The target was all-trans-nonaprenyl-diphosphate synthase (geranyl-diphosphate specific) from Actinomycetaceae.

Target sequence: MTSLSEQLQALAPRIEERAHTVLQDLADTIAPAAQISSLLQVAHSSLEEGKRFRAFLAFVGGSIANHSPLQTLNLDDLGAALELYQASALVHDDIIDHAPTRRGRPSAHAAFTAHHRCALSRGDSEDFGVSSAILAGDFLFSAAELAMIRQCEAIPHYRDGVMELYAQMHAEVAIGQFLDIAAEQRPLDVNDPQAINAQTALTIVSHKAANYSVVIPATLGALALGASRSDTDSLRMILSPWGHAFQLRDDDLGIFGDPRVTGKSAGDDLREGKRTYLLALTWQEANASERAKLAHGLGNPELDEEELEELRAIVKRRGRRRHEEVISTFEAEGFLALESSNFNADQRELLSEVATMLIKRSK

Starting minibinder sequence: DDDDEFRRYLSEAMKAIRELRAFNRSGDEAMKILDKFAQVLERLADDSDNADDDDAKRFDALLRALKKFMEKIKESNDD

A model of the two together, with the target as the first chain:
Amino acid sequence: MTSLSEQLQALAPRIEERAHTVLQDLADTIAPAAQISSLLQVAHSSLEEGKRFRAFLAFVGGSIANHSPLQTLNLDDLGAALELYQASALVHDDIIDHAPTRRGRPSAHAAFTAHHRCALSRGDSEDFGVSSAILAGDFLFSAAELAMIRQCEAIPHYRDGVMELYAQMHAEVAIGQFLDIAAEQRPLDVNDPQAINAQTALTIVSHKAANYSVVIPATLGALALGASRSDTDSLRMILSPWGHAFQLRDDDLGIFGDPRVTGKSAGDDLREGKRTYLLALTWQEANASERAKLAHGLGNPELDEEELEELRAIVKRRGRRRHEEVISTFEAEGFLALESSNFNADQRELLSEVATMLIKRSK
Amino acid sequence: DDDDEFRRYLSEAMKAIRELRAFNRSGDEAMKILDKFAQVLERLADDSDNADDDDAKRFDALLRALKKFMEKIKESNDD
């Protein structure tokens, strides 16, 4: 039996090629390649090196609905839509976060800035970079819409349900992102244990990332292949908790993770000032002296290693244990839902392997 | 019947897990509810006429996962 990870690796090139094809097809209907060569280069580059996990989860959901092997499913356009949307979201996220790199290469806006400078163009290169990357993200989003239209042409009986959830997914992520940046604007009153509010942080995790990362892709694939309301309700009860656990582990890795695994320095989330669920738990339990140190350090890009280690010690002492407990409650909730579902033994085994894969990917 | 009993205690267990997630709350009552569900699962698994019965295997699997989770919570509280 081929492992789920091996099945992902077999599907990933197929999905990636479909995403590039849809993107190129869209561009070819609009303008000669020579006129938009830098836009095409950045947009195609933004699709490179993705792990294709969300697209793969759509195939898992489809397999649940259809009782067929993942690789036989006609979901390539849905997979491409999810990957094109992911690329669009990451281009825009990097602008919001002022990130100069992604996956070891320039971010989209940094790449456009460099193009402008190398061409000795008129005007401010960074303004051009930001403006062009906003449009590149919009272009990728439009290509994602074309991919979804193509998928729906193959599934006319299920089109309305798939399109509704797809639109809701986009709105939910955008709102989650807005709530995230708005939360960072609130004052850090060291005498208020709720200044970084844990329920607010958990709500942001749900909308910004957790639902989009696991349960929604799987549900889209299931709906595309005719899943019943009962099946999609069961998938939600199982995969939503596991998606939350997955995203909360990402917060732990952002502070304590091995740079060789995460691809960034441990403590980068502290310098960025991210008000994660882990930081909310930490703030709530910290004393006033510890909160003063957190308030001074969060969002300070000039933190040295000694200061970072002091903040990590506060997080470990005050929040990390409770954070792990909460992650465990989400994991347990998903397993209880799995074993109480009406899915058959093969379906339950497939979903259990997804849980194993999520745990492996979050380490 | 066994299915009605399972679903009733499952519902209580799910609520207890969500209460363990809630802030500024004692976990003692939630852990008692989970321990009772574990006892029900153990009895339901033992009541199966056939060890290879799909229901018995599911109850055993769920019992093991639940006990592992409860132990993890107890270890966290002891620190």

All structures and outcomes reported here were predicted computationally, and none was verified by measurement.

## Round 1: position 77

The replacement of N to M at position 77 gave a predicted binder about as good as the starting design, which remained the reference, or best design so far. In binder helix 3, N77 had only grazed the target's R321 and E325, and methionine found no lasting partner, so little was probably at stake.

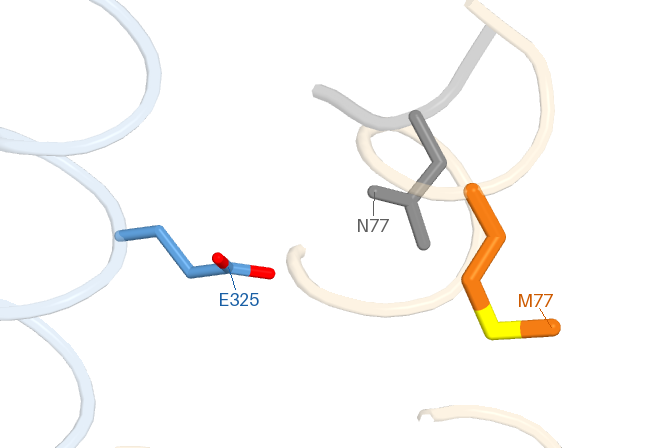
N to M at position 77 beside target E325, with the old side chain gray, the new one orange and the target residue blue. The close-ups each come from a single predicted structure, whose polar contacts are dashed; a bond that most other predictions lack is treated as absent in the text.

## Round 2: positions 21 and 76

With R to I at position 21 and S to L at position 76, the binder was expected to bind worse than the reference. In helix 1, isoleucine lacked arginine's salt bridge to target E333 and hydrogen bond to T329. In helix 3, leucine lay against target E325 but lost the hydrogen bonds to it and R321. The binder shifted, and either polar loss could have contributed. Neither replacement was kept.

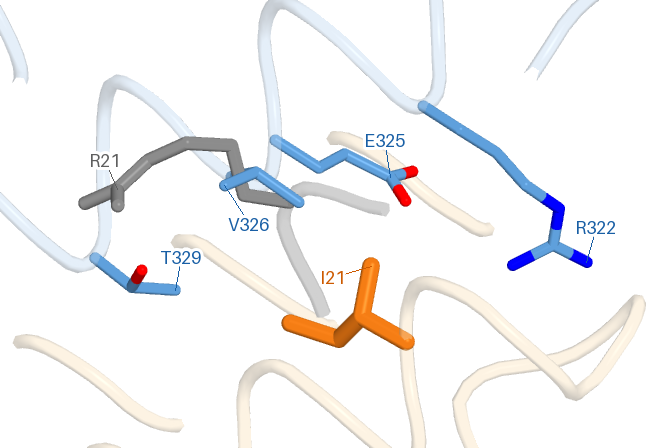
R to I at position 21 with target R322, E325, V326 and T329, the old binder superposed on the new pose.

## Round 3: position 65

Predicted affinity improved after A to V at position 65. Alanine in helix 3 had made no stable target contact, whereas valine reached the target's A332 and F335, suggesting that its extra methyl groups suited this nonpolar patch. The binder also moved, bringing its I33 onto the target while its M14 and I17 lost contacts. This variant became the reference.

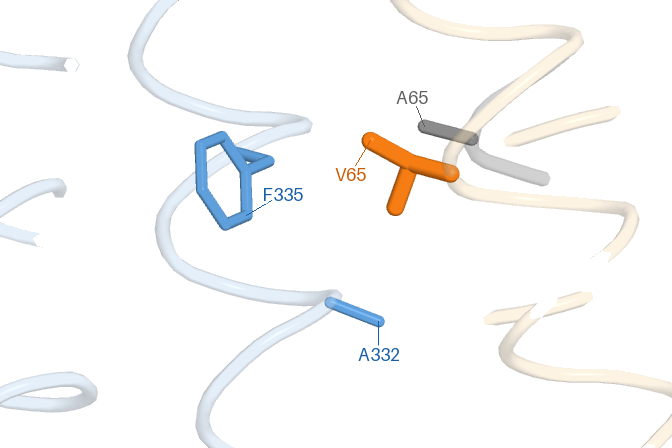
A to V at position 65 with target A332 and F335.

## Round 4: positions 20 and 61

For L to H at position 20 with A to G at position 61, computed binding was lower. Unlike leucine, histidine in helix 1 hydrogen-bonded to target E325, and its backbone bonded to R322. Glycine lost alanine's contact with target E339 and may have loosened helix 3, although the pose also shifted and the effects could not be separated. The reference stood.

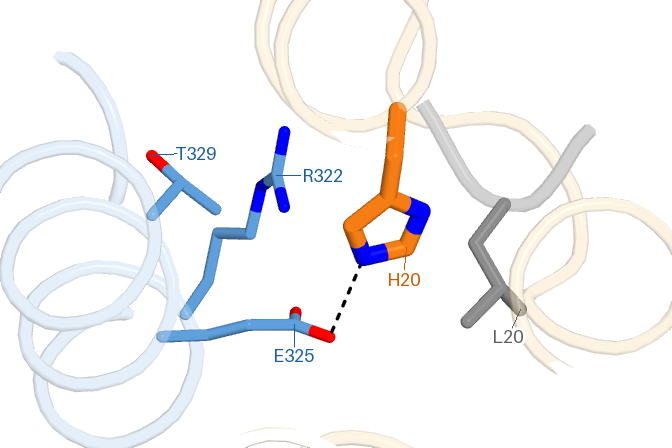
L to H at position 20 with target R322, E325 and T329, the old binder superposed on the new pose.

## Round 5: positions 20 and 22

Introduced together, L to H at position 20 and A to N at position 22 were roughly neutral for predicted binding. In a shifted pose, histidine added hydrogen bonds to target R322 and E325, while asparagine, also in helix 1, brushed target Q199 where alanine had had no partner. The new bonds may only have repaid the cost of shedding water. Neither replacement was retained.

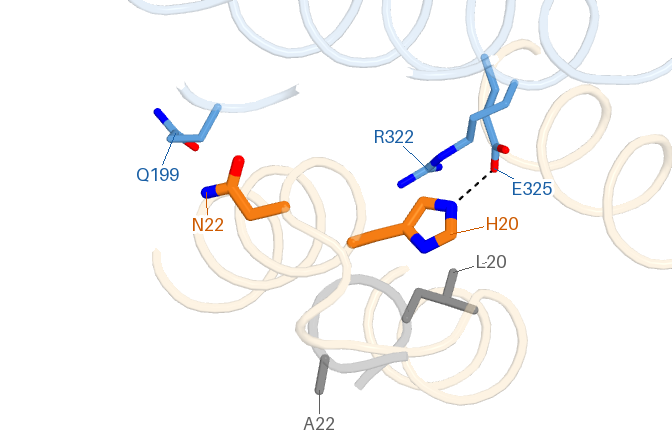
L to H at position 20 and A to N at position 22 with target Q199, R322 and E325, the old binder superposed on the new pose.

## Round 6: positions 36 and 69

The variant with K to N at position 36 and F to L at position 69 was a worse predicted binder than the reference. Lysine in helix 2 had rested on target L336, a contact the shorter asparagine lost. Leucine in helix 3 kept phenylalanine's target partners, S328, T329 and A332. The lost packing or the accompanying change of pose may have been responsible, and the pair was dropped.

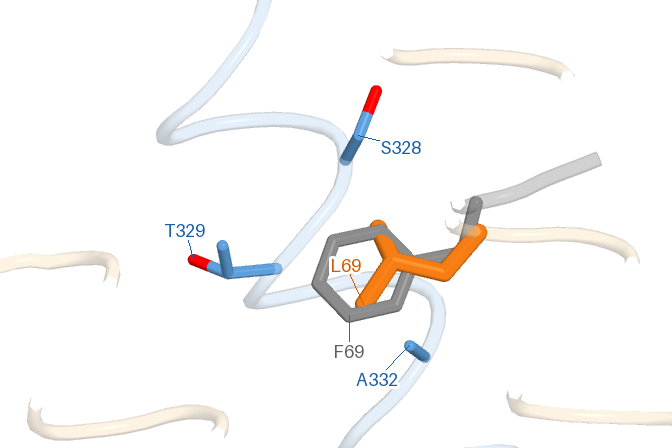
F to L at position 69 with target S328, T329 and A332.

## Round 7: positions 58 and 72

With R to K at position 58 and K to R at position 72, both in helix 3, the binder was expected to bind worse. Its R58 had hydrogen-bonded to the backbone of target E339, S341 and F343. Lysine lost these bonds yet stayed near the target's positive R348, plausibly leaving repulsion uncompensated. Either side chain at position 72 touched target S328. The reference was unchanged.

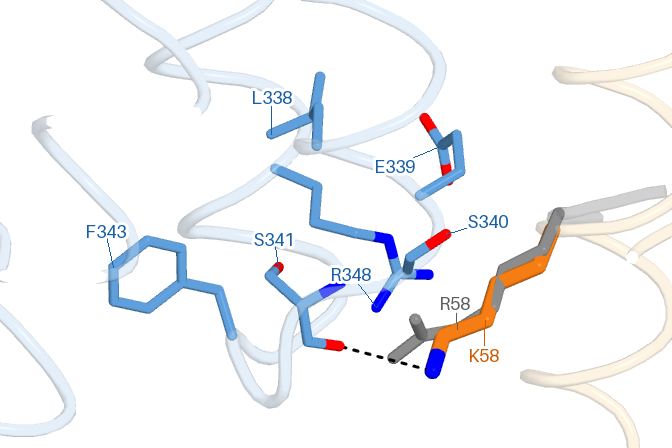
R to K at position 58 with target L338, E339, S340, S341, F343 and R348.

## Round 8: positions 69 and 76

Modelled affinity improved after F to L at position 69 and S to L at position 76. Binder L69 again preserved the contacts with target S328, T329 and A332. Farther along helix 3, serine had touched only target E325, whereas leucine spanned R321, E324 and E325, probably using the aliphatic stems of these charged side chains. The pose shifted, restoring contacts by binder M14 and I17. Each replacement had earlier appeared in an unfavorable pair, so context apparently mattered. Both entered the reference.

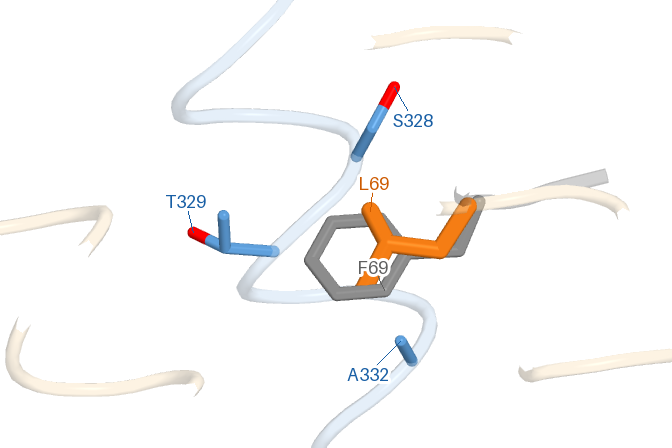
F to L at position 69 beside target S328, T329 and A332.

## Round 9: positions 7 and 65

For R to P at position 7 with V to K at position 65, predicted binding was far lower. Lysine retained valine's contact with target F335 but lost A332, and brought a charge to a nonpolar patch. Neither residue at position 7 engaged the target steadily, but proline could have distorted helix 1. Either change might explain the decline, and both were discarded.

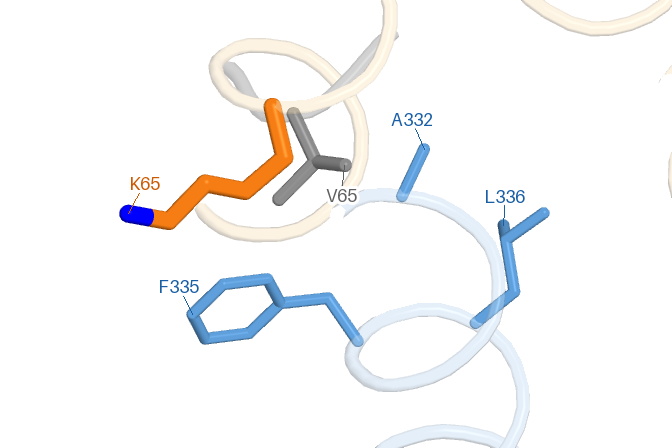
V to K at position 65 with target A332, F335 and L336.

## Round 10: positions 20 and 66

Introduced into the reference, L to H at position 20 and L to V at position 66 made little difference to computed binding. Histidine kept the backbone bond that leucine now made to target R322 and added a hydrogen bond to E325. In helix 3, the shorter valine scarcely reached target L336, against which leucine had sat. Gain and loss may have cancelled, and neither replacement was carried forward.

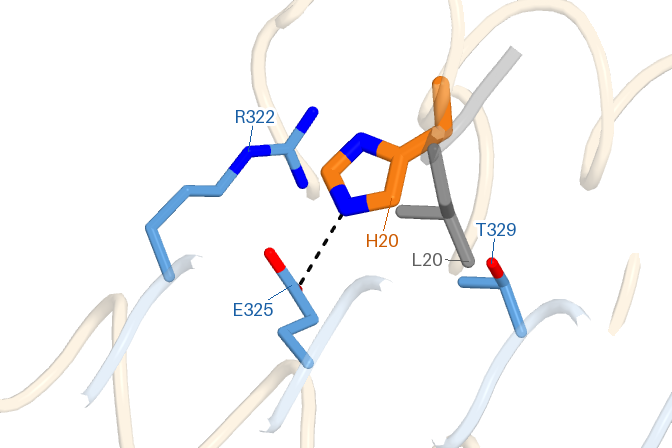
L to H at position 20 with target R322, E325 and T329.

## Round 11: positions 6 and 25

The variant with F to M at position 6 and R to L at position 25 was a better predicted binder than the reference. Methionine in helix 1 just reached target S340, where phenylalanine had made no lasting contact, and loop position 25 had no stable partner before or after. These contacts did not explain the gain. It may have been indirect, since binder R7 acquired a hydrogen bond to the backbone of target S340 and binder V65 reached target L336. This variant became the reference.

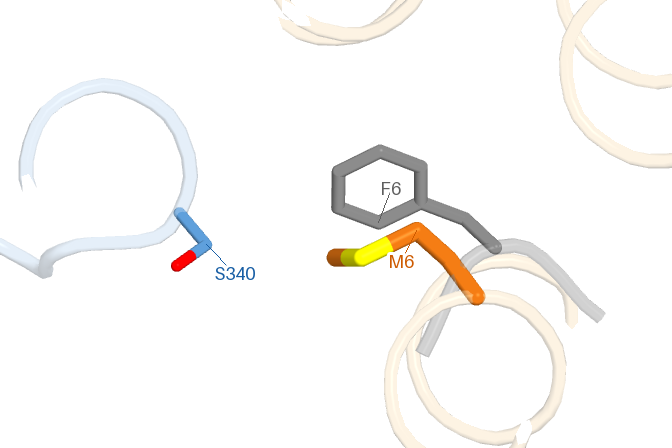
F to M at position 6 with target S340.

## Round 12: positions 17 and 20

With I to L at position 17 and L to H at position 20, the binder was expected to bind worse. In helix 1, L17 touched target T329 as isoleucine had, and H20 added hydrogen bonds to target R322 and E325. Losses elsewhere may have outweighed these: binder R21 lost its backbone bond to target R322, and binder R58 its bond to target E339 and packing against R348. The pair was not kept.

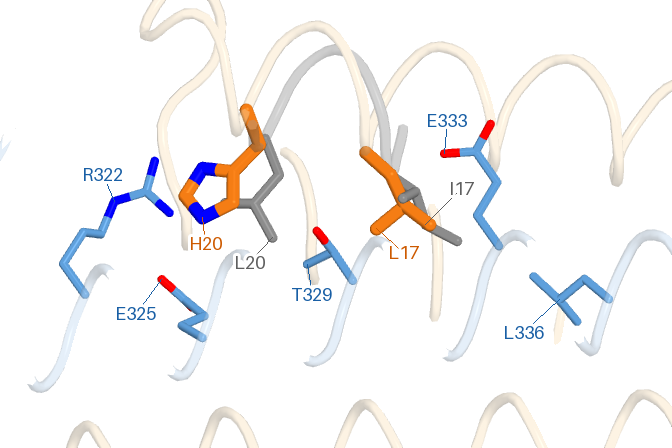
I to L at position 17 and L to H at position 20 with target R322, E325, T329, E333 and L336.

## Round 13: positions 21 and 40

Predicted affinity was greatly reduced after R to I at position 21 and V to S at position 40. Isoleucine again forfeited arginine's salt bridge to target E333, hydrogen bond to T329 and contact with F330, and the binder shifted. Position 40 made no steady target contact in either form, although a polar serine might have weakened the binder's own packing. The reference was retained.

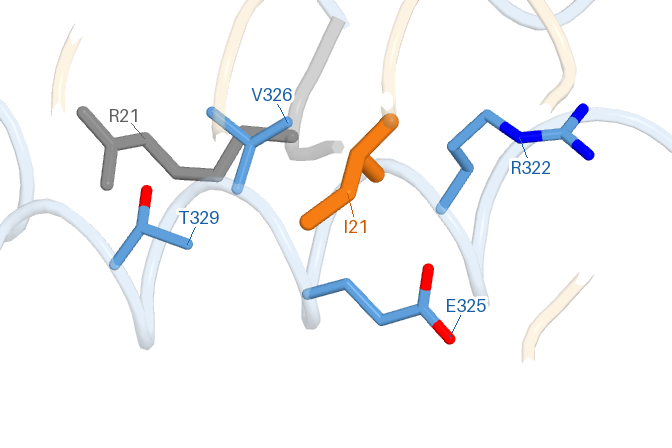
R to I at position 21 with target R322, E325, V326 and T329, the old binder superposed on the new pose.

## Round 14: positions 58 and 72

For R to P at position 58 with K to R at position 72, modelled binding was lower. Proline merely grazed target E339, losing arginine's hydrogen bonds to the backbone of E339 and S341, and may have bent helix 3. The salt bridge from binder D54 to target R348 also disappeared. Binder R72 lay more firmly against target S328 than lysine had, apparently without compensating. Neither replacement was kept.

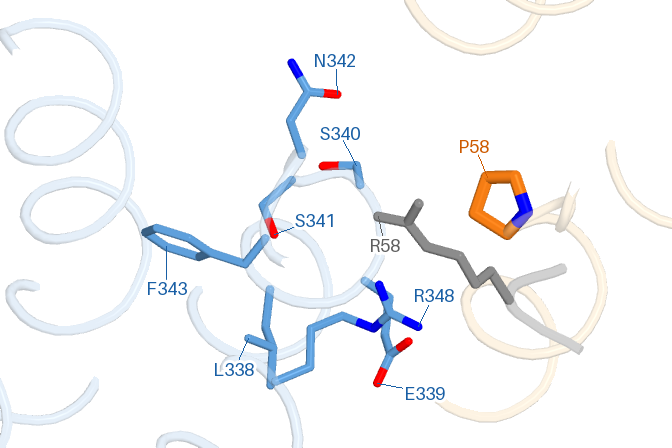
R to P at position 58 with target residues L338 through F343 and R348.

## The resulting design and the target's preferences

The best design came from round 11 and was predicted to bind far better than the start. It carried F to M at position 6, R to L at position 25, A to V at position 65, F to L at position 69 and S to L at position 76.

Final sequence: DDDDEMRRYLSEAMKAIRELRAFNLSGDEAMKILDKFAQVLERLADDSDNADDDDAKRFDALLRVLKKLMEKIKELNDD

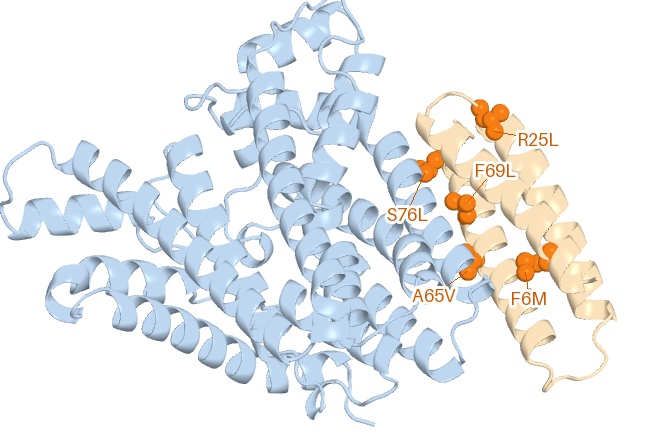
The whole final complex, with the target pale blue, the binder pale orange and side chains that differ from the start as orange spheres.

The predictions favored nonpolar side chains along binder helix 3. The clearest case was V65, against target A332, F335 and L336, the only gain traced to a single replacement. Binder L69 and L76 were favored as a pair, as were M6 and L25. Binder M14, I17 and L62 supplied further packing along the same target helix.

The predictions also favored two binder arginines: R21, reaching target T329 and E333, and R58, bonding to the target backbone at E339 and S341. Salt bridges from binder R18 to target E333 and from binder D54 to target R348 accompanied them. Every variant replacing either arginine fared worse, although each carried a second replacement. On similarly paired evidence, the predictions argued against a charge at position 65, proline or glycine within the helices, and smaller polar residues at positions 36 and 40. Extra hydrogen bonds were not sufficient, since histidine at position 20 repeatedly formed them and no variant carrying it improved predicted binding.